Target, the catalytic N-terminal domain of a pyrroline-5-carboxylate reductase family protein from a Deltaproteobacteria bacterium: MKLALIGGGNMGGALLKAFVKSGILPAQQTLLIEPDQQKREMLVQETHCRAKADLDDEISGVDAMLLAVKPQSASALMPQLKPFVAGDPLLISVMAGVSM

Starting design, a 77-residue minibinder: SSILEEKGEIIVKQIIKFLKEFGLPVDEDGEPVFYIDVDKPSGNKSLVIVVYVDEDGDADVYVYDKNDDKIAEFVLN

Backbone model:
């Protein structure tokens, strides 16, 4: 299973580490999208997943996209994903304590 | 299982397990709850999953369709 995780903040980073540690997602089949260089580099060192600062064509082949961003960021993100969703992936958003 | 497909179920269950074990987020009212939206660009599958964690550490899971109708309810422990 190939996954793109979009957002390496507190929740997204913790989910990434848990998925890799549990063995559910091989690090080589997981792509982190995180614009913050420090967060991105730290998570790569901890998980050995692949990571990029920005969306690109690599995410077009994933089975699922996990959106771990705040709601206001999610509104701006959804239009940006449209070029990459021809494969009809599952889009999964996790929001803490916020009605969606 | 048919609503989420096998891959989606694995991901969703792992998210619930992680959040229930490692300090659940709370809503603005302090309730230990989180929401999972599952969608497909084709528009065929749209779910909102609401998860509450009780004091015994069990997750009470509620699944709603695009019309806000509850279509499933179960417990994960």
């Amino acid at each position: 299973m190939k996954l793109a995780l979009i957002g390496g903040g507190n929740m997204g980073g913790a989910l990434l580490k848990a998925f890799v540690k549990s063995g559910i997602l091989p690090a080589q089949q997981t792509l982190l999208i995180e614009p913050d260089q420090q967060k991105r580099e730290m998570l790569v060192q901890e998980t050995h997943c692949r990571a990029k600062a920005d969306l690109d064509d690599e995410i077009s082949g994933v089975d699922a996209m996990l959106l771990a961003v705040k709601p206001q960021s999610a509104s701006a993100l959804m239009p940006q994903l449209k070029p990459f969703v021809a494969g009809d992936p599952l889009l999964i958003s996790v929001m803490a304590g916020v009605s969606m | 299982s048919s609503i989420l497909e096998e891959k989606g179920e694995i991901i969703v269950k792992q998210i619930i397990k992680f959040l229930k074990e490692f300090g659940l987020p709370v809503d603005e009212d302090g309730e230990p709850v989180f929401y999972i939206d599952v969608d497909k660009p084709s528009g065929n599958k749209s779910l909102v999953i609401v998860v509450y964690v009780d004091e015994d550490g069990d997750a009470d899971v509620y699944v709603y369709d695009k019309n806000d109708d509850k279509i499933a309810e179960f417990v994960l422990n």

The site has two parts. The binder's first helix lies against a largely nonpolar target surface that includes Met1, Leu15, Ala18, Phe19, Ile92 and Val94. Its first strand pairs with the target's backbone from Leu91 to Gly97, then leads into a loop beside the target's Asp88. All structures and binding outcomes here are computer predictions, not measurements.

## Trial 1

The binder's Asp39, in the first strand, makes a backbone hydrogen bond with the target's Leu91. What does Asp39 to Asn do?

Result: Binding is predicted to stay about the same, so the starting design remains the running best. Asn keeps the bond, which uses only main-chain atoms and probably has little need of the charge.

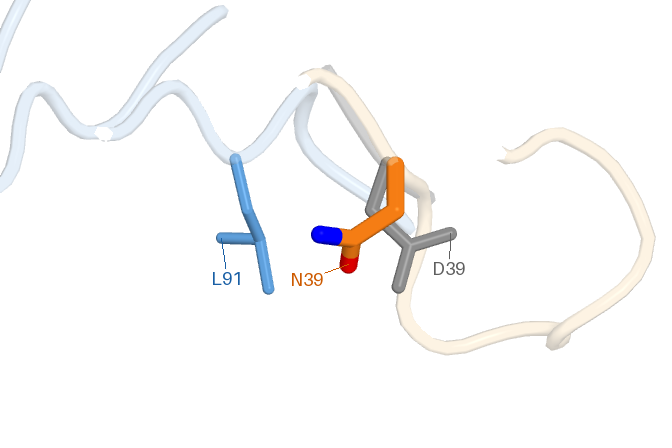
Asp39 to Asn beside the target's Leu91, with the old side chain gray, the new one orange and target residues blue. Throughout, dashed lines are the polar contacts of just the one model drawn; only those that persist from model to model count as bonds in the text.

## Trial 2

The binder's Lys40 packs against the target's Leu90 and forms a salt bridge and a hydrogen bond with Asp88. How does Lys40 to Asp fare?

Result: The mutation is predicted to impair binding and is dropped. Those contacts disappear, and Asp40 sits close to the target's Asp88, where the two negative charges probably repel.

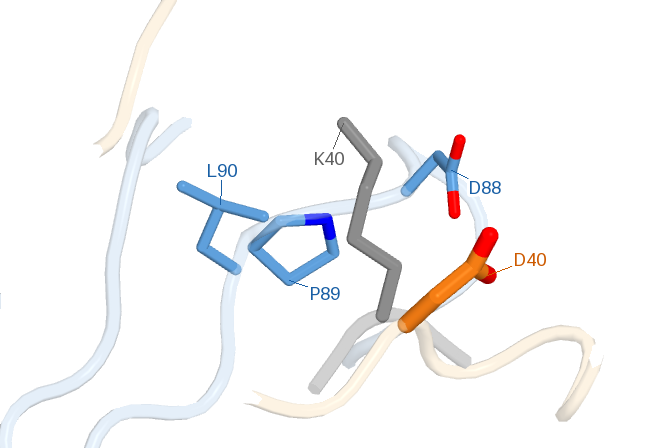
Lys40 to Asp, with the target's Asp88, Pro89 and Leu90.

## Trial 3

On the binder's helix, Ile11 rests against the target's Met1 and Ile92. Does Ile11 to Leu make a difference?

Result: Leu is predicted to improve binding, and this design becomes the running best. It keeps both partners and also reaches the target's Leu3. Leucine branches farther from the backbone than isoleucine, which may fit this nonpolar patch better.

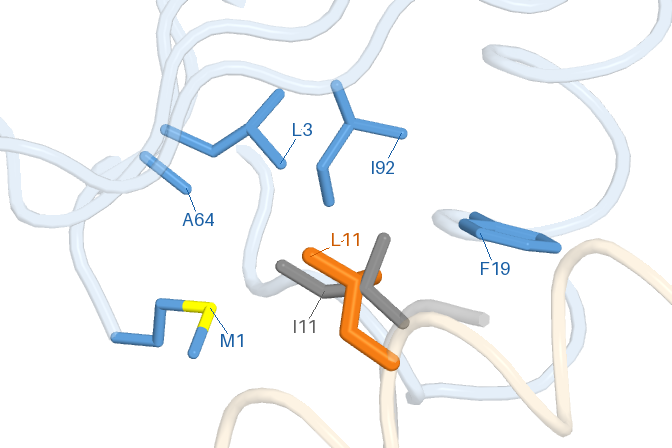
Ile11 to Leu among the target's Met1, Leu3, Phe19, Ala64 and Ile92.

## Trial 4

The binder's Tyr35 pairs its backbone with the target's Met95 and packs against Ser99 and Met100. What follows from Tyr35 to Arg?

Result: The change is predicted to improve binding and is carried forward. Arg35 keeps the pairing, lies against the target's Met95 and Val98, and hydrogen-bonds to the backbone of Ser99. Its long stem and polar tip seem to suit a stretch offering both nonpolar side chains and exposed backbone.

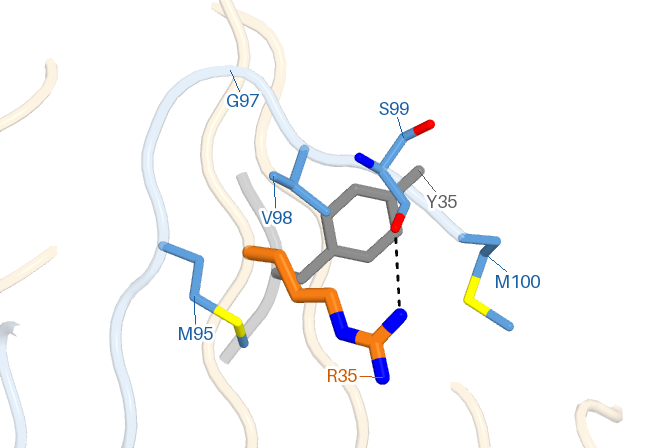
Tyr35 to Arg, with the target's Met95 and Gly97 through Met100.

## Trial 5

The binder's Asp39 still meets the target's Leu91 through the backbone. How does Asp39 to Leu compare?

Result: Predicted binding hardly changes, and Asp stays. Leu39 keeps the hydrogen bond and adds packing against the target's Leu91, but the extra contact apparently counts for little.

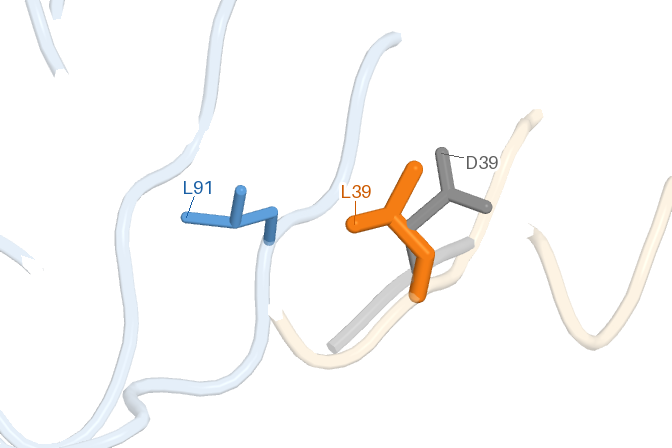
Asp39 to Leu next to the target's Leu91.

## Trial 6

The binder's Arg35 touches the target's Met95 and Val98 and bonds to the backbone of Ser99. What happens with Arg35 to Lys?

Result: Lys is predicted to impair binding, so Arg is retained. The charge, backbone pairing and packing survive, but the bond to the target's Ser99 does not. Arginine's reach and broader hydrogen-bonding group therefore seem to matter beyond its charge.

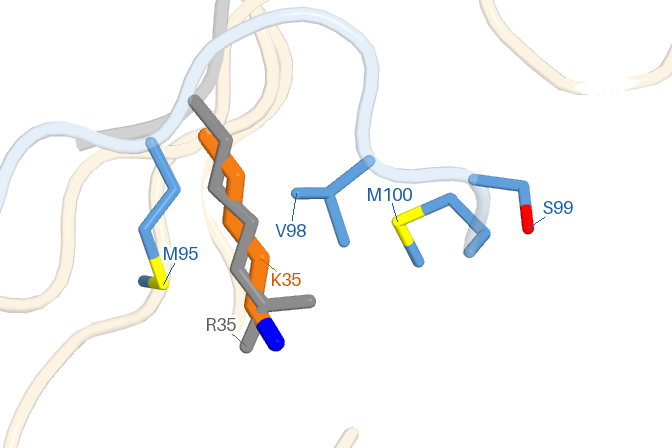
Arg35 to Lys near the target's Met95, Val98, Ser99 and Met100.

## Trial 7

In the running best, the binder's Leu11 contacts the target's Phe19 and Ile92, while its Gln14 contacts Ile24. What do Leu11 to Glu and Gln14 to Met do together?

Result: The pair is predicted to impair binding greatly and is discarded. Met14 still touches the target's Ile24, but Glu11 finds no steady partner. A charge on this nonpolar patch is the likelier cause, though the mutations are not tested separately.

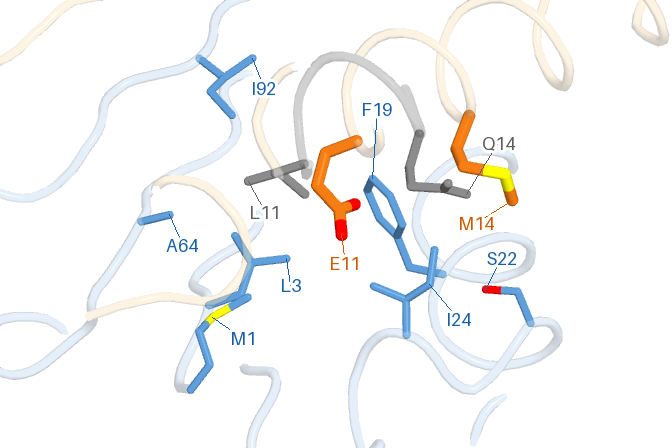
Leu11 to Glu and Gln14 to Met, with target residues including Phe19, Ile24 and Ile92.

## Trial 8

The binder's Phe18 rests on the target's Ala18, and its Arg35 engages Met95, Val98 and Ser99. How does Phe18 to Trp with Arg35 to Tyr turn out?

Result: Together they are predicted to impair binding severely, and neither is kept. Trp18 still meets the target's Ala18. Tyr35 keeps the backbone pairing and packs on Gly97, Val98 and Met100, but lacks the Ser99 bond. Undoing the gain of trial 4 probably contributes, while the share due to Trp cannot be read from this pair.

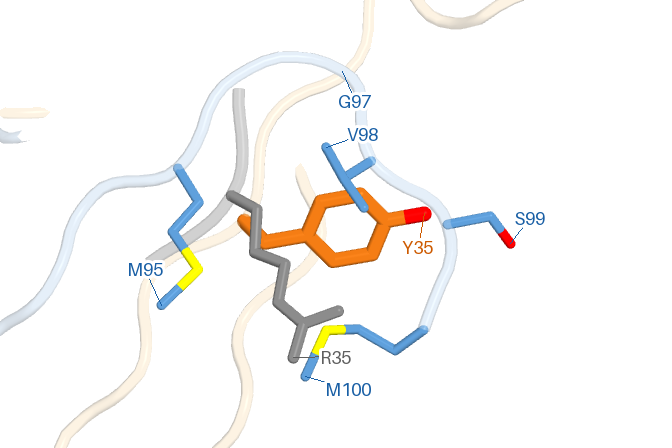
Arg35 to Tyr beside the target's Met95 and Gly97 through Met100.

## Trial 9

The binder's Lys7 touches the target's Met1, and its loop residue Pro41 sits against Val85, Asp88, Pro89 and Leu91. What comes of Lys7 to Met plus Pro41 to Ala?

Result: This combination is predicted to impair binding and is set aside. Met7 keeps its contact. Ala41 gains hydrogen bonds to the target's Asp88 and Pro89 but loses Leu91. Losing proline's packing and rigidity, or lysine's charge, could be responsible.

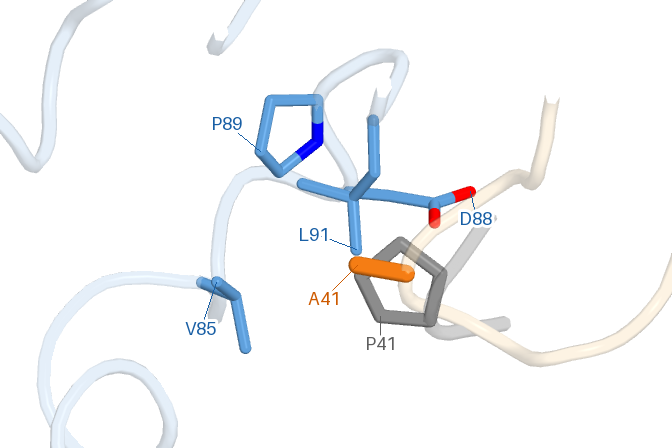
Pro41 to Ala, with the target's Val85, Asp88, Pro89 and Leu91.

## Trial 10

The binder's Ser2 has no steady target contact, while its Leu19 packs against the target's Met11 and Leu15. What is the effect of Ser2 to Pro with Leu19 to Ala?

Result: The double mutation is predicted to impair binding, and the running best stands. Neither new residue makes a steady contact. Alanine is probably too short to reach leucine's partners, although Pro2 may also play a part.

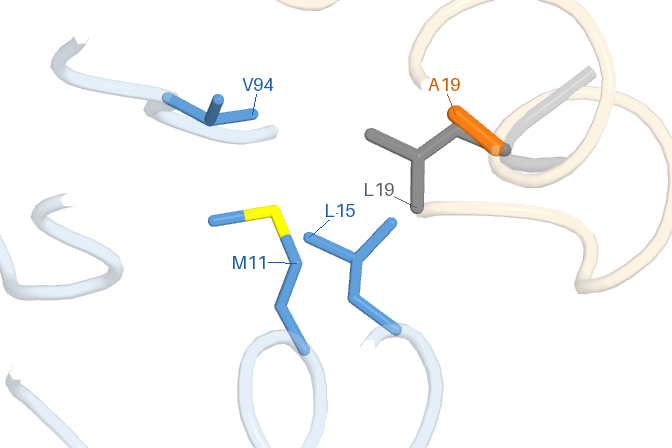
Leu19 to Ala opposite the target's Met11, Leu15 and Val94.

## Trial 11

The binder's Lys7 lies against the target's Met1. Does Lys7 to Arg shift the prediction?

Result: Binding is predicted to be essentially unchanged, and Lys stays. Arg7 gives up the Met1 contact for a salt bridge with the target's Asp63, apparently an even trade.

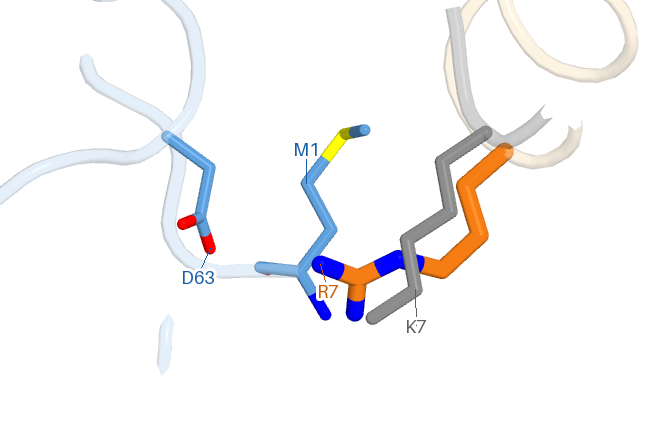
Lys7 to Arg near the target's Met1 and Asp63.

## Trial 12

The binder's Lys40 and Ser42 both hydrogen-bond to the target's Asp88, and Lys40 also salt-bridges to it and packs on Leu90. What do Lys40 to Trp and Ser42 to Ile bring?

Result: The pair is predicted to improve binding and enters the running best. Trp40 packs against the target's Leu90, and Ile42 against Asp88. Nonpolar packing may outweigh the lost polar bonds, for which water can compete, but neither mutation can be credited alone.

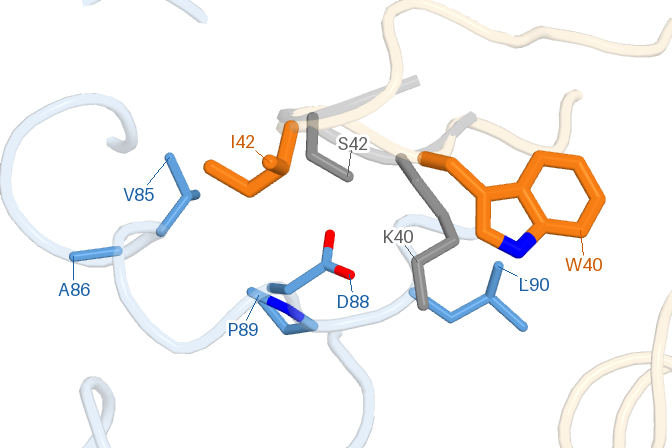
Lys40 to Trp and Ser42 to Ile, with the target's Val85, Ala86, Asp88, Pro89 and Leu90.

## Trial 13

Midway along the binder's first strand, Ile36 packs against the target's Val94. How does Ile36 to Gln fare?

Result: Gln is predicted to impair binding sharply and is rejected. It makes no steady contact, and the binder adopts a different pose. Isoleucine is nonpolar and favors strands, so it may help hold this strand in place.

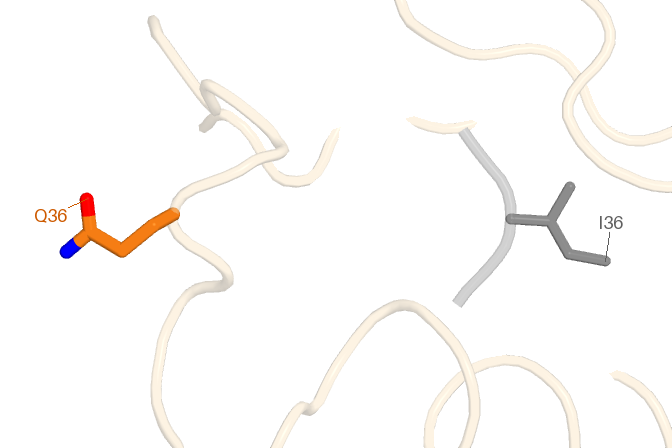
Ile36 to Gln, with the old binder laid onto the new pose and no target residue near enough to draw.

## Trial 14

The binder's Phe18 sits on the target's Ala18. What does Phe18 to Trp do by itself?

Result: The larger ring is predicted to impair binding greatly, so Phe stays. Trp18 touches the target's Ala14, Leu15 and Ala18, but the binder's Phe22 loses its hold on the target's Met11 and Leu15. The extra bulk may crowd out its neighbor, and may also have contributed in trial 8.

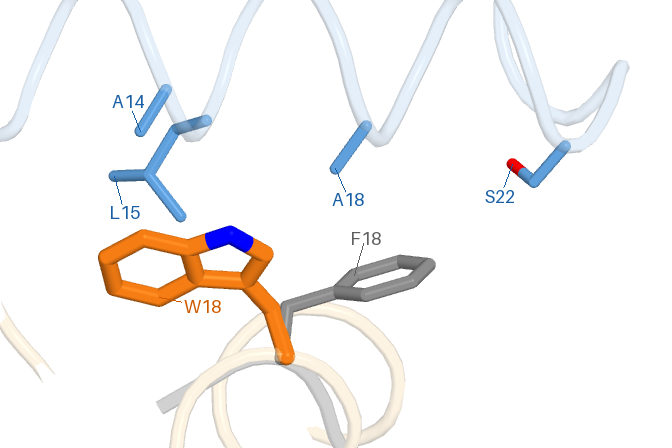
Phe18 to Trp against the target's Ala14, Leu15, Ala18 and Ser22.

## Trial 15

The binder's Lys7 now touches the target's Met1 and bonds to the backbone of Asp63, while its Asp39 pairs with and packs on Leu91. What happens with Lys7 to Asp and Asp39 to Leu?

Result: These mutations are predicted to impair binding heavily and are not kept. Leu39 preserves its contacts, whereas Asp7 only grazes the target's Met1 and loses the Asp63 bond. Since Leu39 was neutral on an earlier design, suspicion falls on Asp7, a short, negative side chain near an acidic target residue.

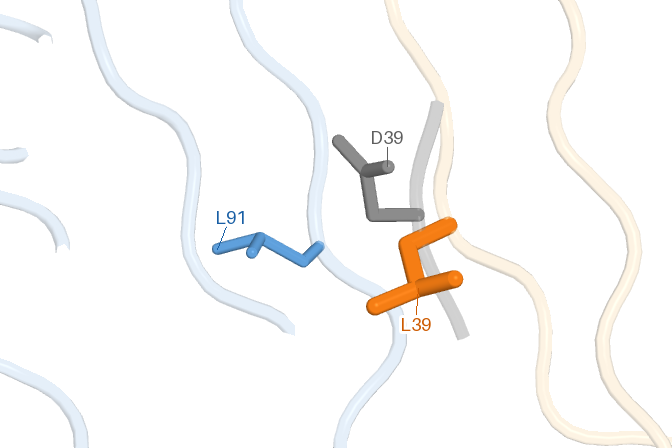
Asp39 to Leu alongside the target's Leu91.

## Trial 16

The binder's Tyr62, in the third strand, has no steady contact with the target. Does Tyr62 to Glu matter?

Result: No real change in binding is predicted, and Tyr remains. Glu62 also stays clear of the target, which probably explains the tolerance.

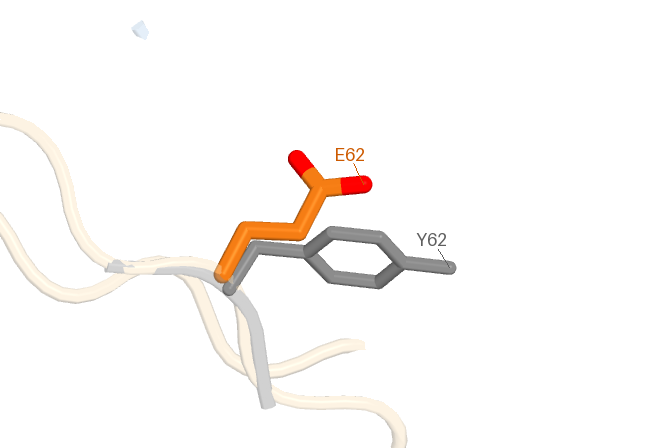
Tyr62 to Glu, with no target residue close enough to show.

## Trial 17

In the running best, the binder's Leu19 only brushes the target's Val94. What does Leu19 to Val do?

Result: Val is predicted to impair binding and is dropped. It makes only slight contact with the target's Leu15, and the binder's Phe22 loses its packing there. Valine is shorter and less suited to a helix, so it may support the neighboring contacts less well.

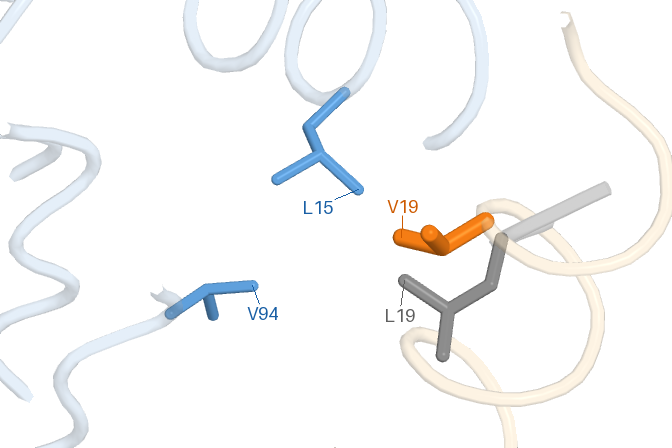
Leu19 to Val near the target's Leu15 and Val94.

## Trial 18

Ser1, at the binder's amino terminus, makes no steady target contact. What follows from Ser1 to Asp?

Result: The mutation is predicted to impair binding greatly, and Ser is retained. Asp1 has no steady partner either. The binder's Phe22 loses the target's Leu15, but the contacts do not explain so large an effect.

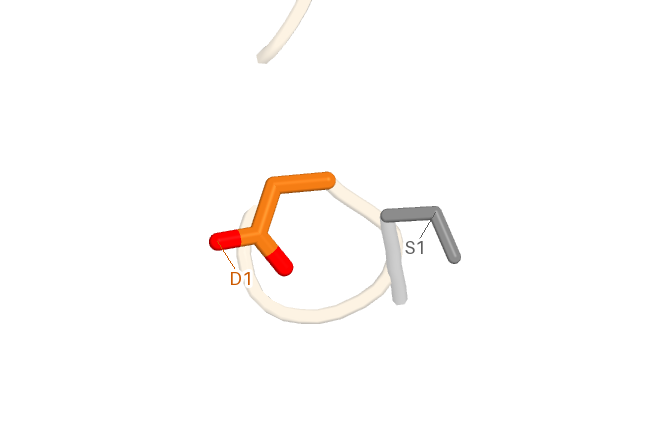
Ser1 to Asp, with no target residue within drawing distance.

## What the target wants

The overall best is the design from trial 12: SSILEEKGEILVKQIIKFLKEFGLPVDEDGEPVFRIDVDWPIGNKSLVIVVYVDEDGDADVYVYDKNDDKIAEFVLN

It carries Ile11 to Leu, Tyr35 to Arg, Lys40 to Trp and Ser42 to Ile. It is predicted to bind far better than the starting design, with a confidently modelled interface.

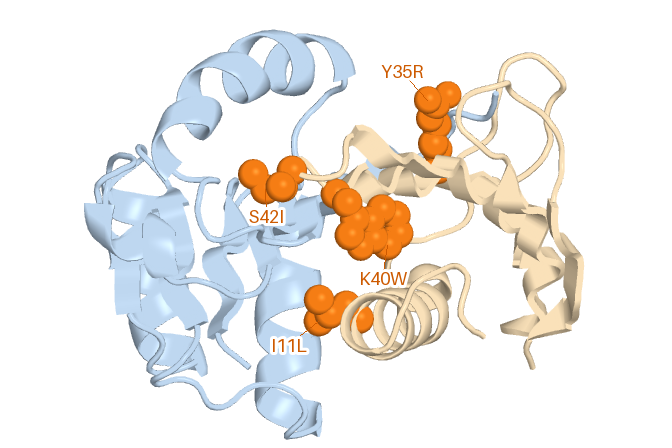
The whole final complex, with the target pale blue, the binder pale orange and side chains that differ from the start as orange spheres.

On the binder's helix, the predictions favor nonpolar side chains of the right size: Leu11 against the target's Met1 and Ile92, Phe18 on the target's Ala18, and Leu at 19. The binder's Ile15 and Phe22 complete this face, though neither was varied. Position 7, near the target's Asp63, takes Lys or Arg.

Along the binder's strand, they favor backbone pairing supported by Ile36 on the target's Val94 and Arg35 reaching the backbone of Ser99. Position 39 accepts Asp, Asn or Leu. At the strand's end, Trp40 and Ile42 are favored as a pair, flanking Pro41.

The predictions disfavor Asp at binder positions 40 and 1, Trp at 18, Val at 19, Lys or Tyr at 35, and Gln at 36. Asp7, Glu11 and Ala19 also look best avoided, though each was tried only alongside another mutation.